Q: The target is a Clr5 domain-containing protein from Hypoxylaceae: MEAIQPPETVPTSDTRMTSMIEYRIPSYLVNPENLIRVLRENFQDNYRVKVRNDNYSISTPRKLTKSELIMCH

The starting binder is a nanobody, numbered sequentially: QVQLQESGGGLVQAGDSLRLSCTTSGSTSNIIITGWFRQAPGEEREFGASINIVGRTKYADSVKGRFTISRDNAKNTVYLQMNSLKAEDTAVYYCAAARISGGRLVLEMTYWGQGTQVTVSS

Predicted complex (target, then binder):
Amino acid sequence: MEAIQPPETVPTSDTRMTSMIEYRIPSYLVNPENLIRVLRENFQDNYRVKVRNDNYSISTPRKLTKSELIMCH
Amino acid sequence: QVQLQESGGGLVQAGDSLRLSCTTSGSTSNIIITGWFRQAPGEEREFGASINIVGRTKYADSVKGRFTISRDNAKNTVYLQMNSLKAEDTAVYYCAAARISGGRLVLEMTYWGQGTQVTVSS
């Protein structure tokens, strides 16, 4: 059965649930245990962390605050 | 604009202590981490130590236990106390600072000083 999109207002922003803000932070600016604690406290499991070439690539559903960034150190 | 000025470098003997200072000036309100890097001739610049505005510190393994980073907010100055100096500590020491930018999604050392020479003779 063919799926029919709603008439004229198909949300082009359905990807809004996948709209993550990405940070790249050198490892000398982060303590990994503190980073994970900050992310879990604020986002539970809705975040991603990758390590690449001595940098952390961090994806979060909103911009981290100044205080949150400070606490990752 | 932010300016970083290092001072306190010099020639010392192995086993000696030396304290470096890094004074910041200009638009400093968004600086959240200040630290020290060093570069020996023919080598890549390496991280030494860093301190954030709430006093948390990080150290490279090569200096842990011998170097202490600290901050005097009233003087806008970060210090690196270097004890038990070794010939391997000979390098140009650079102060660097990371700031939060409203439009930037990268946290990195953005501001750098000109460096101060530390030479440790045996």
């Amino acid at each position: 059965m063919e799926a029919i999109q709603p008439p004229e207002t198909v949300p082009t922003s359905d990807t809004r649930m996948t709209s993550m803000i990405e940070y790249r932070i050198p490892s000398y600016l982060v303590n990994p245990e503190n980073l994970i604690r900050v992310l879990r406290e604020n986002f539970q499991d809705n975040y991603r962390v990758k390590v690449r070439n001595d940098n952390y690539s961090i994806s979060t559903p909103r911009k981290l605050t100044k205080s949150e960034l400070i606490m990752c150190h | 604009q932010v300016q970083l000025q290092e001072s306190g470098g010099g020639l010392v003997q192995a086993g000696d202590s030396l304290r470096l200072s890094c004074t910041t000036s200009g638009s400093t309100s968004n600086i959240i981490i200040t630290g020290w890097f060093r570069q020996a001739p023919g080598e890549e610049r390496e991280f030494g130590a860093s301190i954030n505005i709430v006093g948390r510190t990080k150290y490279a393994d090569s200096v842990k236990g011998r170097f202490t980073i600290s901050r005097d907010n009233a003087k806008n100055t970060v210090y690196l106390q270097m004890n038990s100096l070794k010939a391997e500590d000979t390098a140009v020491y650079y102060c660097a600072a990371a700031r939060i930018s409203g439009g930037r999604l990268v946290l990195e050392m953005t501001y750098w000083g000109q460096g101060t020479q530390v030479t440790v003779s045996s």

How does it sit?

A: Its CDR1 and CDR2 meet the target's helical Lys66 and Ile70 and terminal His73. CDR3 pairs backbones with target Arg24, in a strand, while framework Phe37 and Phe47 rest against target Tyr28. Every structure and outcome here is computed, not measured.

Q: What does V106Q do in CDR3, where valine grazes target Arg24?

A: Predicted binding is about the same, so it is not kept. Glutamine finds no steady partner and binder Leu107 loses its backbone bond to target Arg24, apparently at little cost.

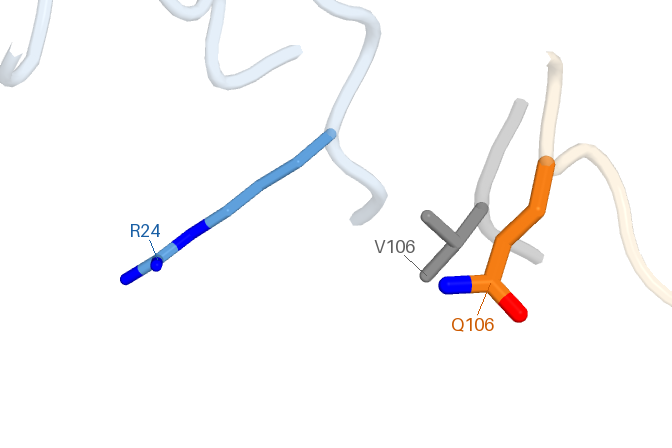
V106Q beside target Arg24, with the old side chain gray, the new orange and target residues blue. In every panel, a dashed line is a polar contact in that particular model; a bond that most other predictions lack is treated as absent in the text.

Q: And I53N with K58F, in CDR2? Ile53 touches target Ile70; Lys58 contacts target Tyr28, Val30 and His73, hydrogen-bonding to Val30's backbone.

A: The modelled interaction gets much weaker, with no reliable pose. Phenylalanine cannot donate lysine's hydrogen bond, a possible cause, though neither mutation is tested alone.

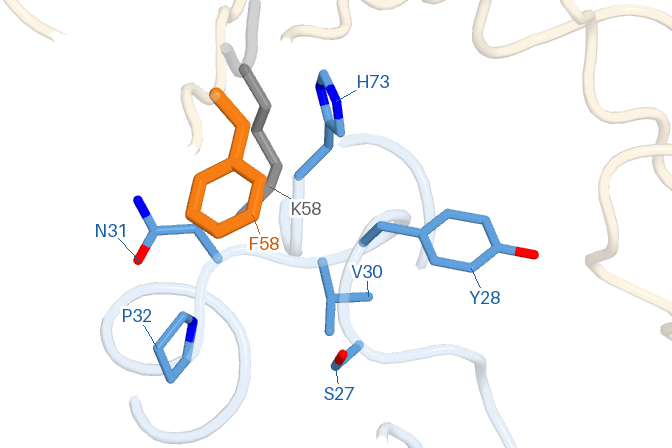
K58F among target Tyr28, Val30 and His73.

Q: What about S29G and S50E? In CDR1, Ser29's backbone bonds to target Lys66; in CDR2, Ser50 hydrogen-bonds to target His73.

A: Predicted binding is far weaker, and the binder's placement becomes uncertain. Glutamate may crowd the histidine, or glycine may loosen CDR1.

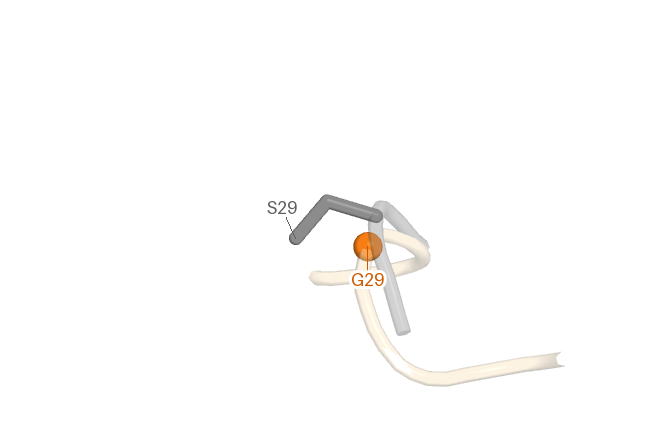
S29G, with the variant laid onto the earlier design's pose.

Q: Next come I32V and I53G. Both isoleucines touch target Ile70, and Ile32, in CDR1, also meets target Lys66.

A: The modelled interaction weakens sharply, leaving no trustworthy pose. Shortening both side chains probably leaves that helix poorly covered.

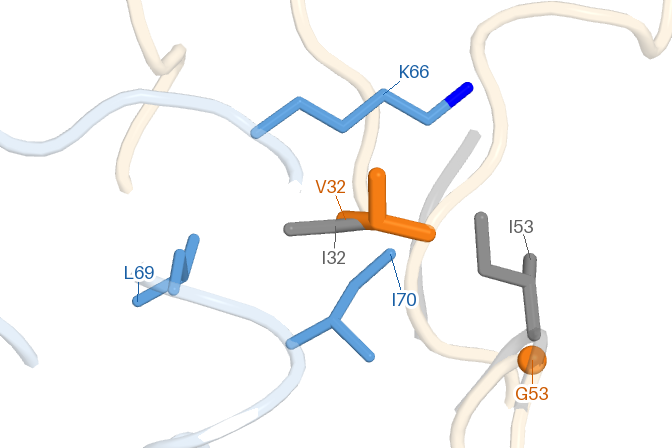
I32V and I53G near target Lys66, Leu69 and Ile70.

Q: How does R104T fare, at a CDR3 residue with no steady target contact?

A: Predicted binding hardly moves, so the starting design stays. Threonine's backbone bonds to target Lys63, but the side chain seems unimportant.

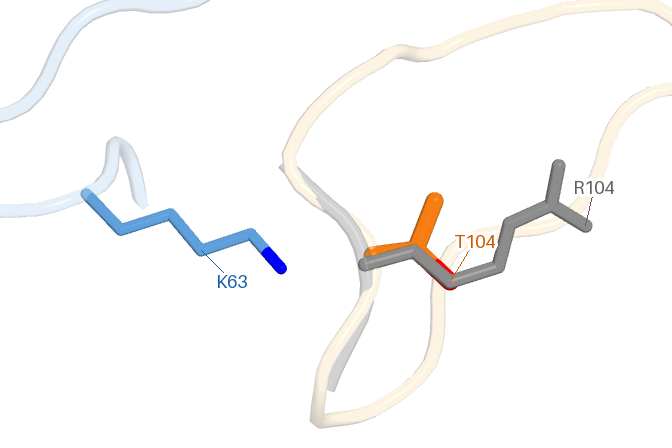
R104T beside target Lys63.

Q: What of I53E with I100W? Ile53 lies against target Ile70, and Ile100, in CDR3, against target Lys66 and Leu69.

A: Predicted binding is stronger, making this the best design so far. Glutamate still touches target Ile70; tryptophan keeps isoleucine's partners and adds target Thr65. Binder Leu107 also reaches target Leu69. The broad ring plausibly covers the helix better, but either mutation could be responsible.

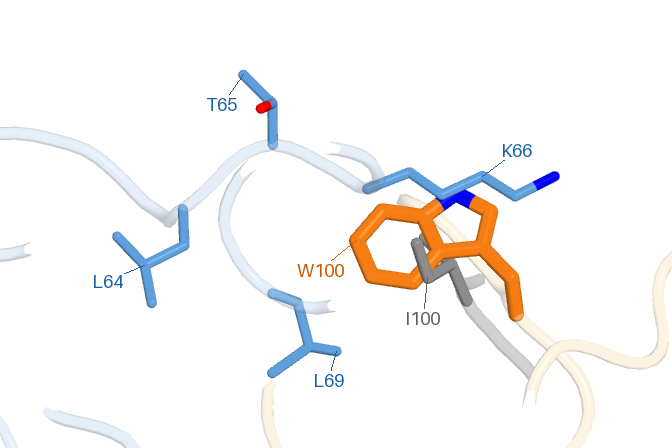
I100W against target Thr65, Lys66 and Leu69.

Q: On that design, what does N52Q do? This CDR2 asparagine nestles against target His73, hydrogen-bonding to it and to target Ile70's backbone.

A: The modelled interaction gets far weaker, and no dependable pose emerges. Glutamine offers the same amide one carbon farther out, so the site probably demands a precise reach.

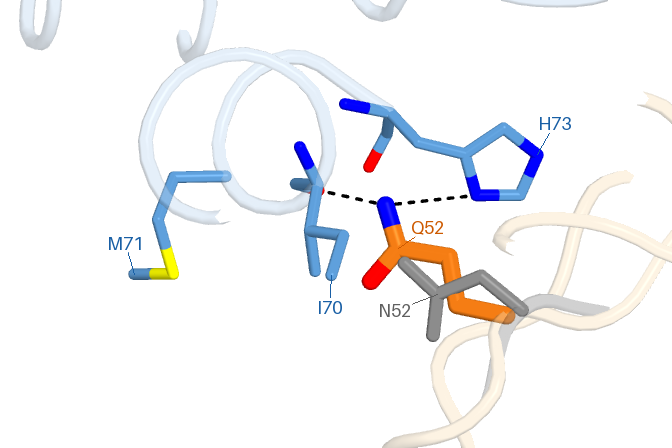
N52Q near target Ile70, Met71 and His73.

Q: And S50G with G103F? Ser50 bonds to target His73, while Gly103, in CDR3, skims target Lys63.

A: Predicted binding is essentially unchanged, and neither is kept. Both new residues only brush those partners. Binder Ser50, Asn52 and Arg56 each lose a bond to target His73, perhaps offset by rearranged CDR3 backbone bonds to target Lys63.

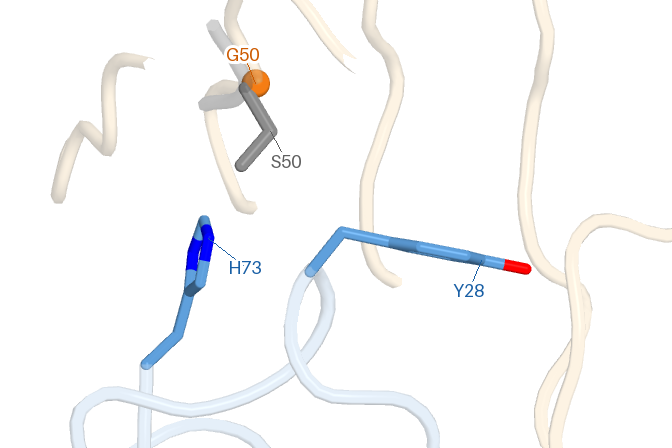
S50G near target Tyr28 and His73.

Q: What about L105F, in CDR3? Leucine contacts target Tyr23 and Lys63 and pairs backbones with target Arg24.

A: The modelled interaction holds level, so leucine stays. Phenylalanine retains the packing and adds target Leu64 but loses the backbone pairing, possibly an even trade.

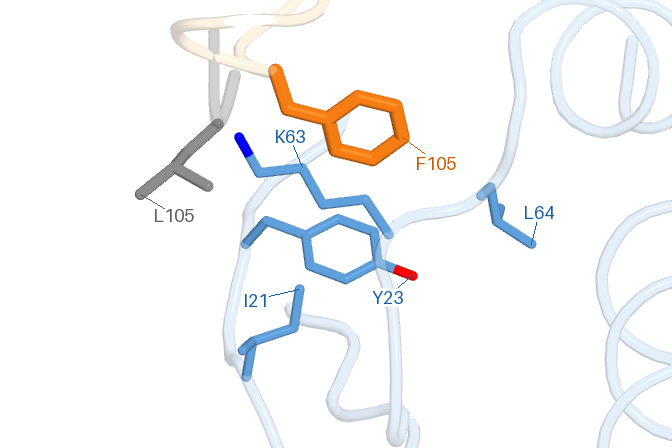
L105F among target Ile21, Tyr23, Lys63 and Leu64.

Q: How do W100V and M109L fare in CDR3? Trp100 covers target Thr65, Lys66 and Leu69; Met109 touches target Tyr28.

A: Predicted binding is much weaker. Valine reaches only target Lys66, leucine has no steady contact, and binder Leu105 loses its backbone pairing. Reduced packing at either position, or both, likely explains it.

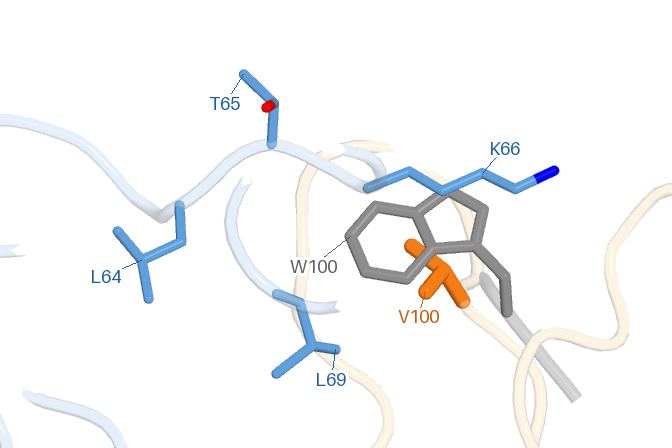
W100V near target Thr65, Lys66 and Leu69.

Q: And N52V with E108S? Asn52 bonds to target Ile70 and His73; Glu108, in CDR3, grazes target Pro26, Tyr28 and Leu29.

A: The modelled interaction gets weaker. Serine's contacts stay marginal, while valine touches both of asparagine's partners without hydrogen bonds. Binder Arg56 and Lys58 each lose a bond too, suggesting a disturbed CDR2 network, though serine may contribute.

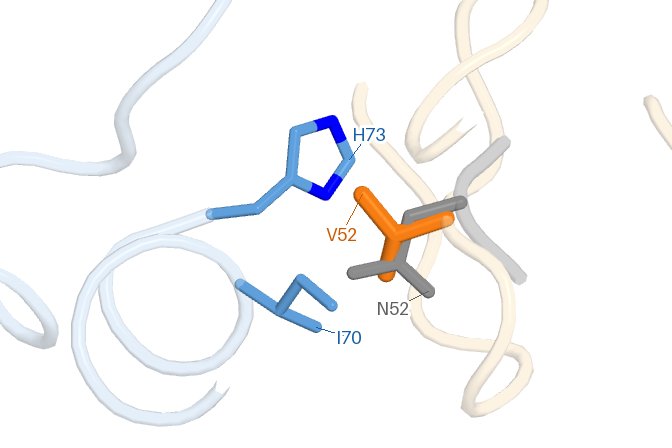
N52V beside target Ile70 and His73.

Q: What do I32L and W100Y do? Ile32 now touches target Lys66, and Trp100 spans target Thr65, Lys66 and Leu69.

A: Predicted binding stays similar, and the pair is set aside. Leucine shifts to target Leu69 and Ile70. Tyrosine preserves tryptophan's contacts and bonds to target Leu64's backbone, so another aromatic ring seems acceptable.

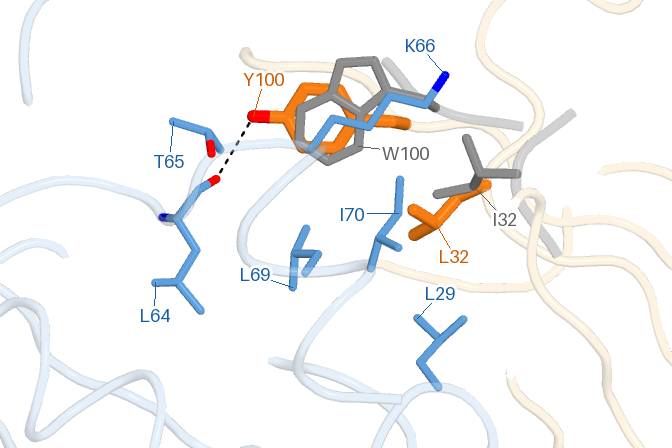
W100Y and I32L near target Leu64, Lys66, Leu69 and Ile70.

Q: What about N52V with L105I? Asn52 bonds to target Ile70 and His73; Leu105 contacts target Tyr23, Arg24 and Lys63.

A: The modelled interaction becomes far weaker. Valine again packs without hydrogen bonds, and isoleucine only brushes target Tyr23 and Arg24. Its branch near the backbone may fit poorly, compounding the loss at CDR2.

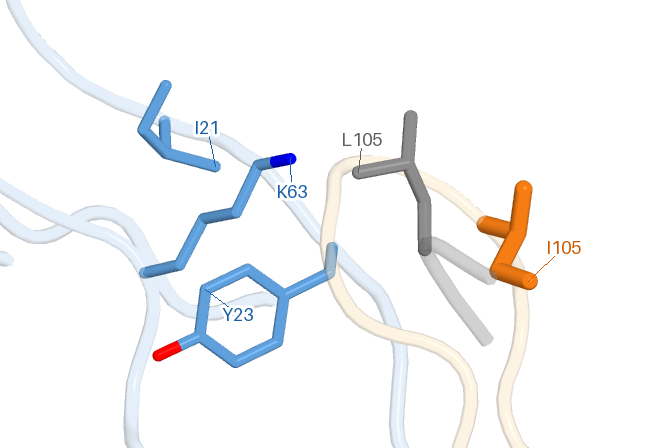
L105I near target Ile21, Tyr23 and Lys63.

Q: And G102D with V106I, in CDR3? Gly102's backbone bonds to target Lys63, and Val106 now rests on target Arg24.

A: Predicted binding is stronger, and this becomes the best design so far. Isoleucine keeps valine's contact, while aspartate has no steady partner. Attraction to the nearby lysine might help, but the contacts don't explain the gain.

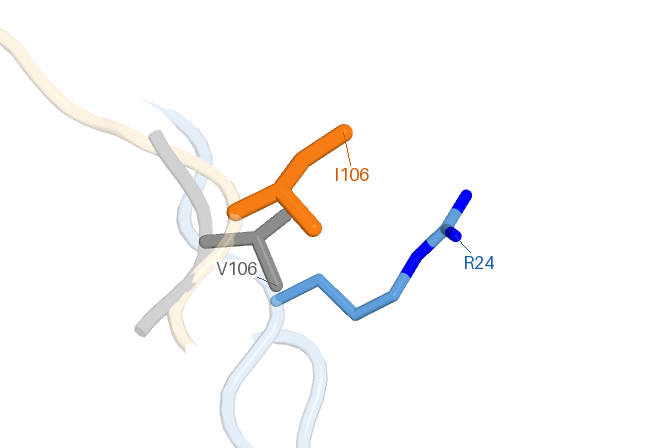
V106I beside target Arg24.

Q: What does R56G do to that design? This CDR2 arginine lies against target Met71 and His73, bonding to both backbones.

A: The modelled interaction gets stronger, so the mutation is carried forward. Glycine hardly touches target His73. Binder Asn52 trades its bond to target Ile70 for packing, Asn30 bonds to target Lys66, and Lys58 packs against target Val30. Removing a bulky side chain may let the loops settle better.

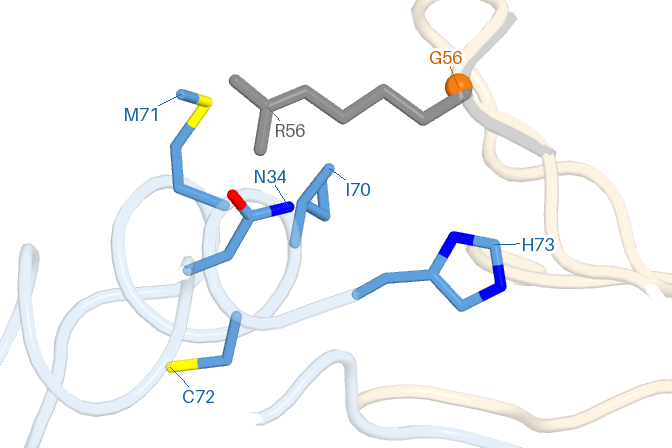
R56G near target Ile70, Met71 and His73.

Q: How about S101T and L107I, in CDR3? Ser101 has no steady contact; Leu107 pairs backbones with target Arg24 and touches target Ile25.

A: Predicted binding is little changed, so neither is adopted. Threonine also lacks a partner. Isoleucine retains both contacts and meets target Leu69 instead of Leu29, probably comparable hydrophobic packing.

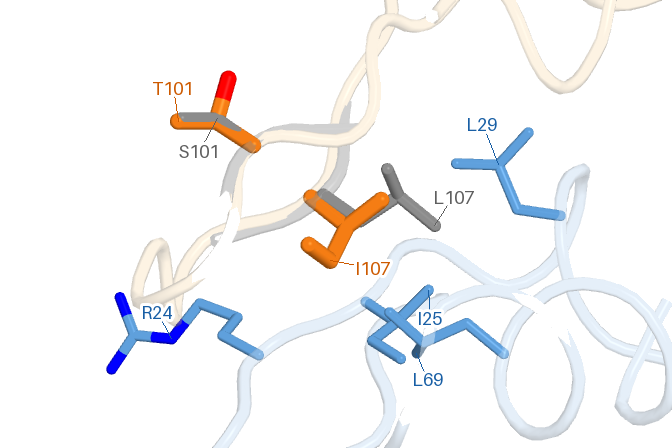
L107I and S101T, with target Arg24, Ile25, Leu29 and Leu69.

Q: Which design is best overall?

A: The one carrying I53E, R56G, I100W, G102D and V106I. Its predicted binding is much stronger than the start's, with a confidently modelled interface in which binder Asp102 forms a salt bridge with target Lys63.

Its sequence is: QVQLQESGGGLVQAGDSLRLSCTTSGSTSNIIITGWFRQAPGEEREFGASINEVGGTKYADSVKGRFTISRDNAKNTVYLQMNSLKAEDTAVYYCAAARWSDGRLILEMTYWGQGTQVTVSS

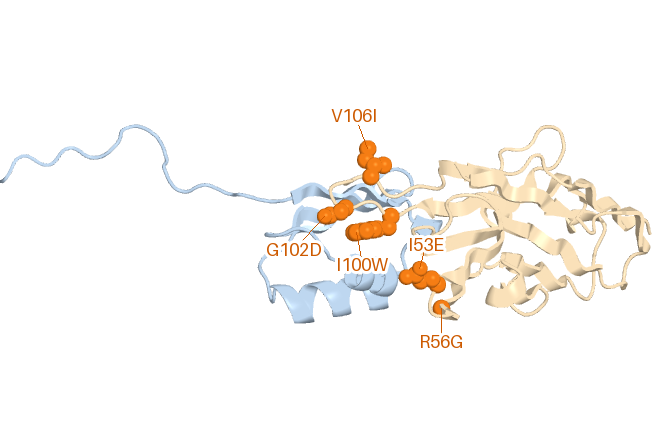
The final complex, target pale blue and binder pale orange, with side chains differing from the start as orange spheres.

Q: What does this target want from a binder?

A: The predictions favor hydrophobic cover with a few well-placed polar groups. On the binder, that means an aromatic at 100 and isoleucine or leucine at 32 against the target's Lys66–Ile70 helix. Leucine or phenylalanine at 105 and leucine or isoleucine at 107 suit the target's strand, while binder Phe37, Phe47, Lys58 and Met109 surround target Tyr28.

Near target His73, they favor asparagine at 52 and glycine over arginine at 56; aspartate at 102 may complement target Lys63. They disfavor lengthening Asn52 or making it nonpolar. Shrinking 32, 53 or 100, glutamate at 50, phenylalanine at 58 and isoleucine at 105 also look risky, though each appears only in paired mutations.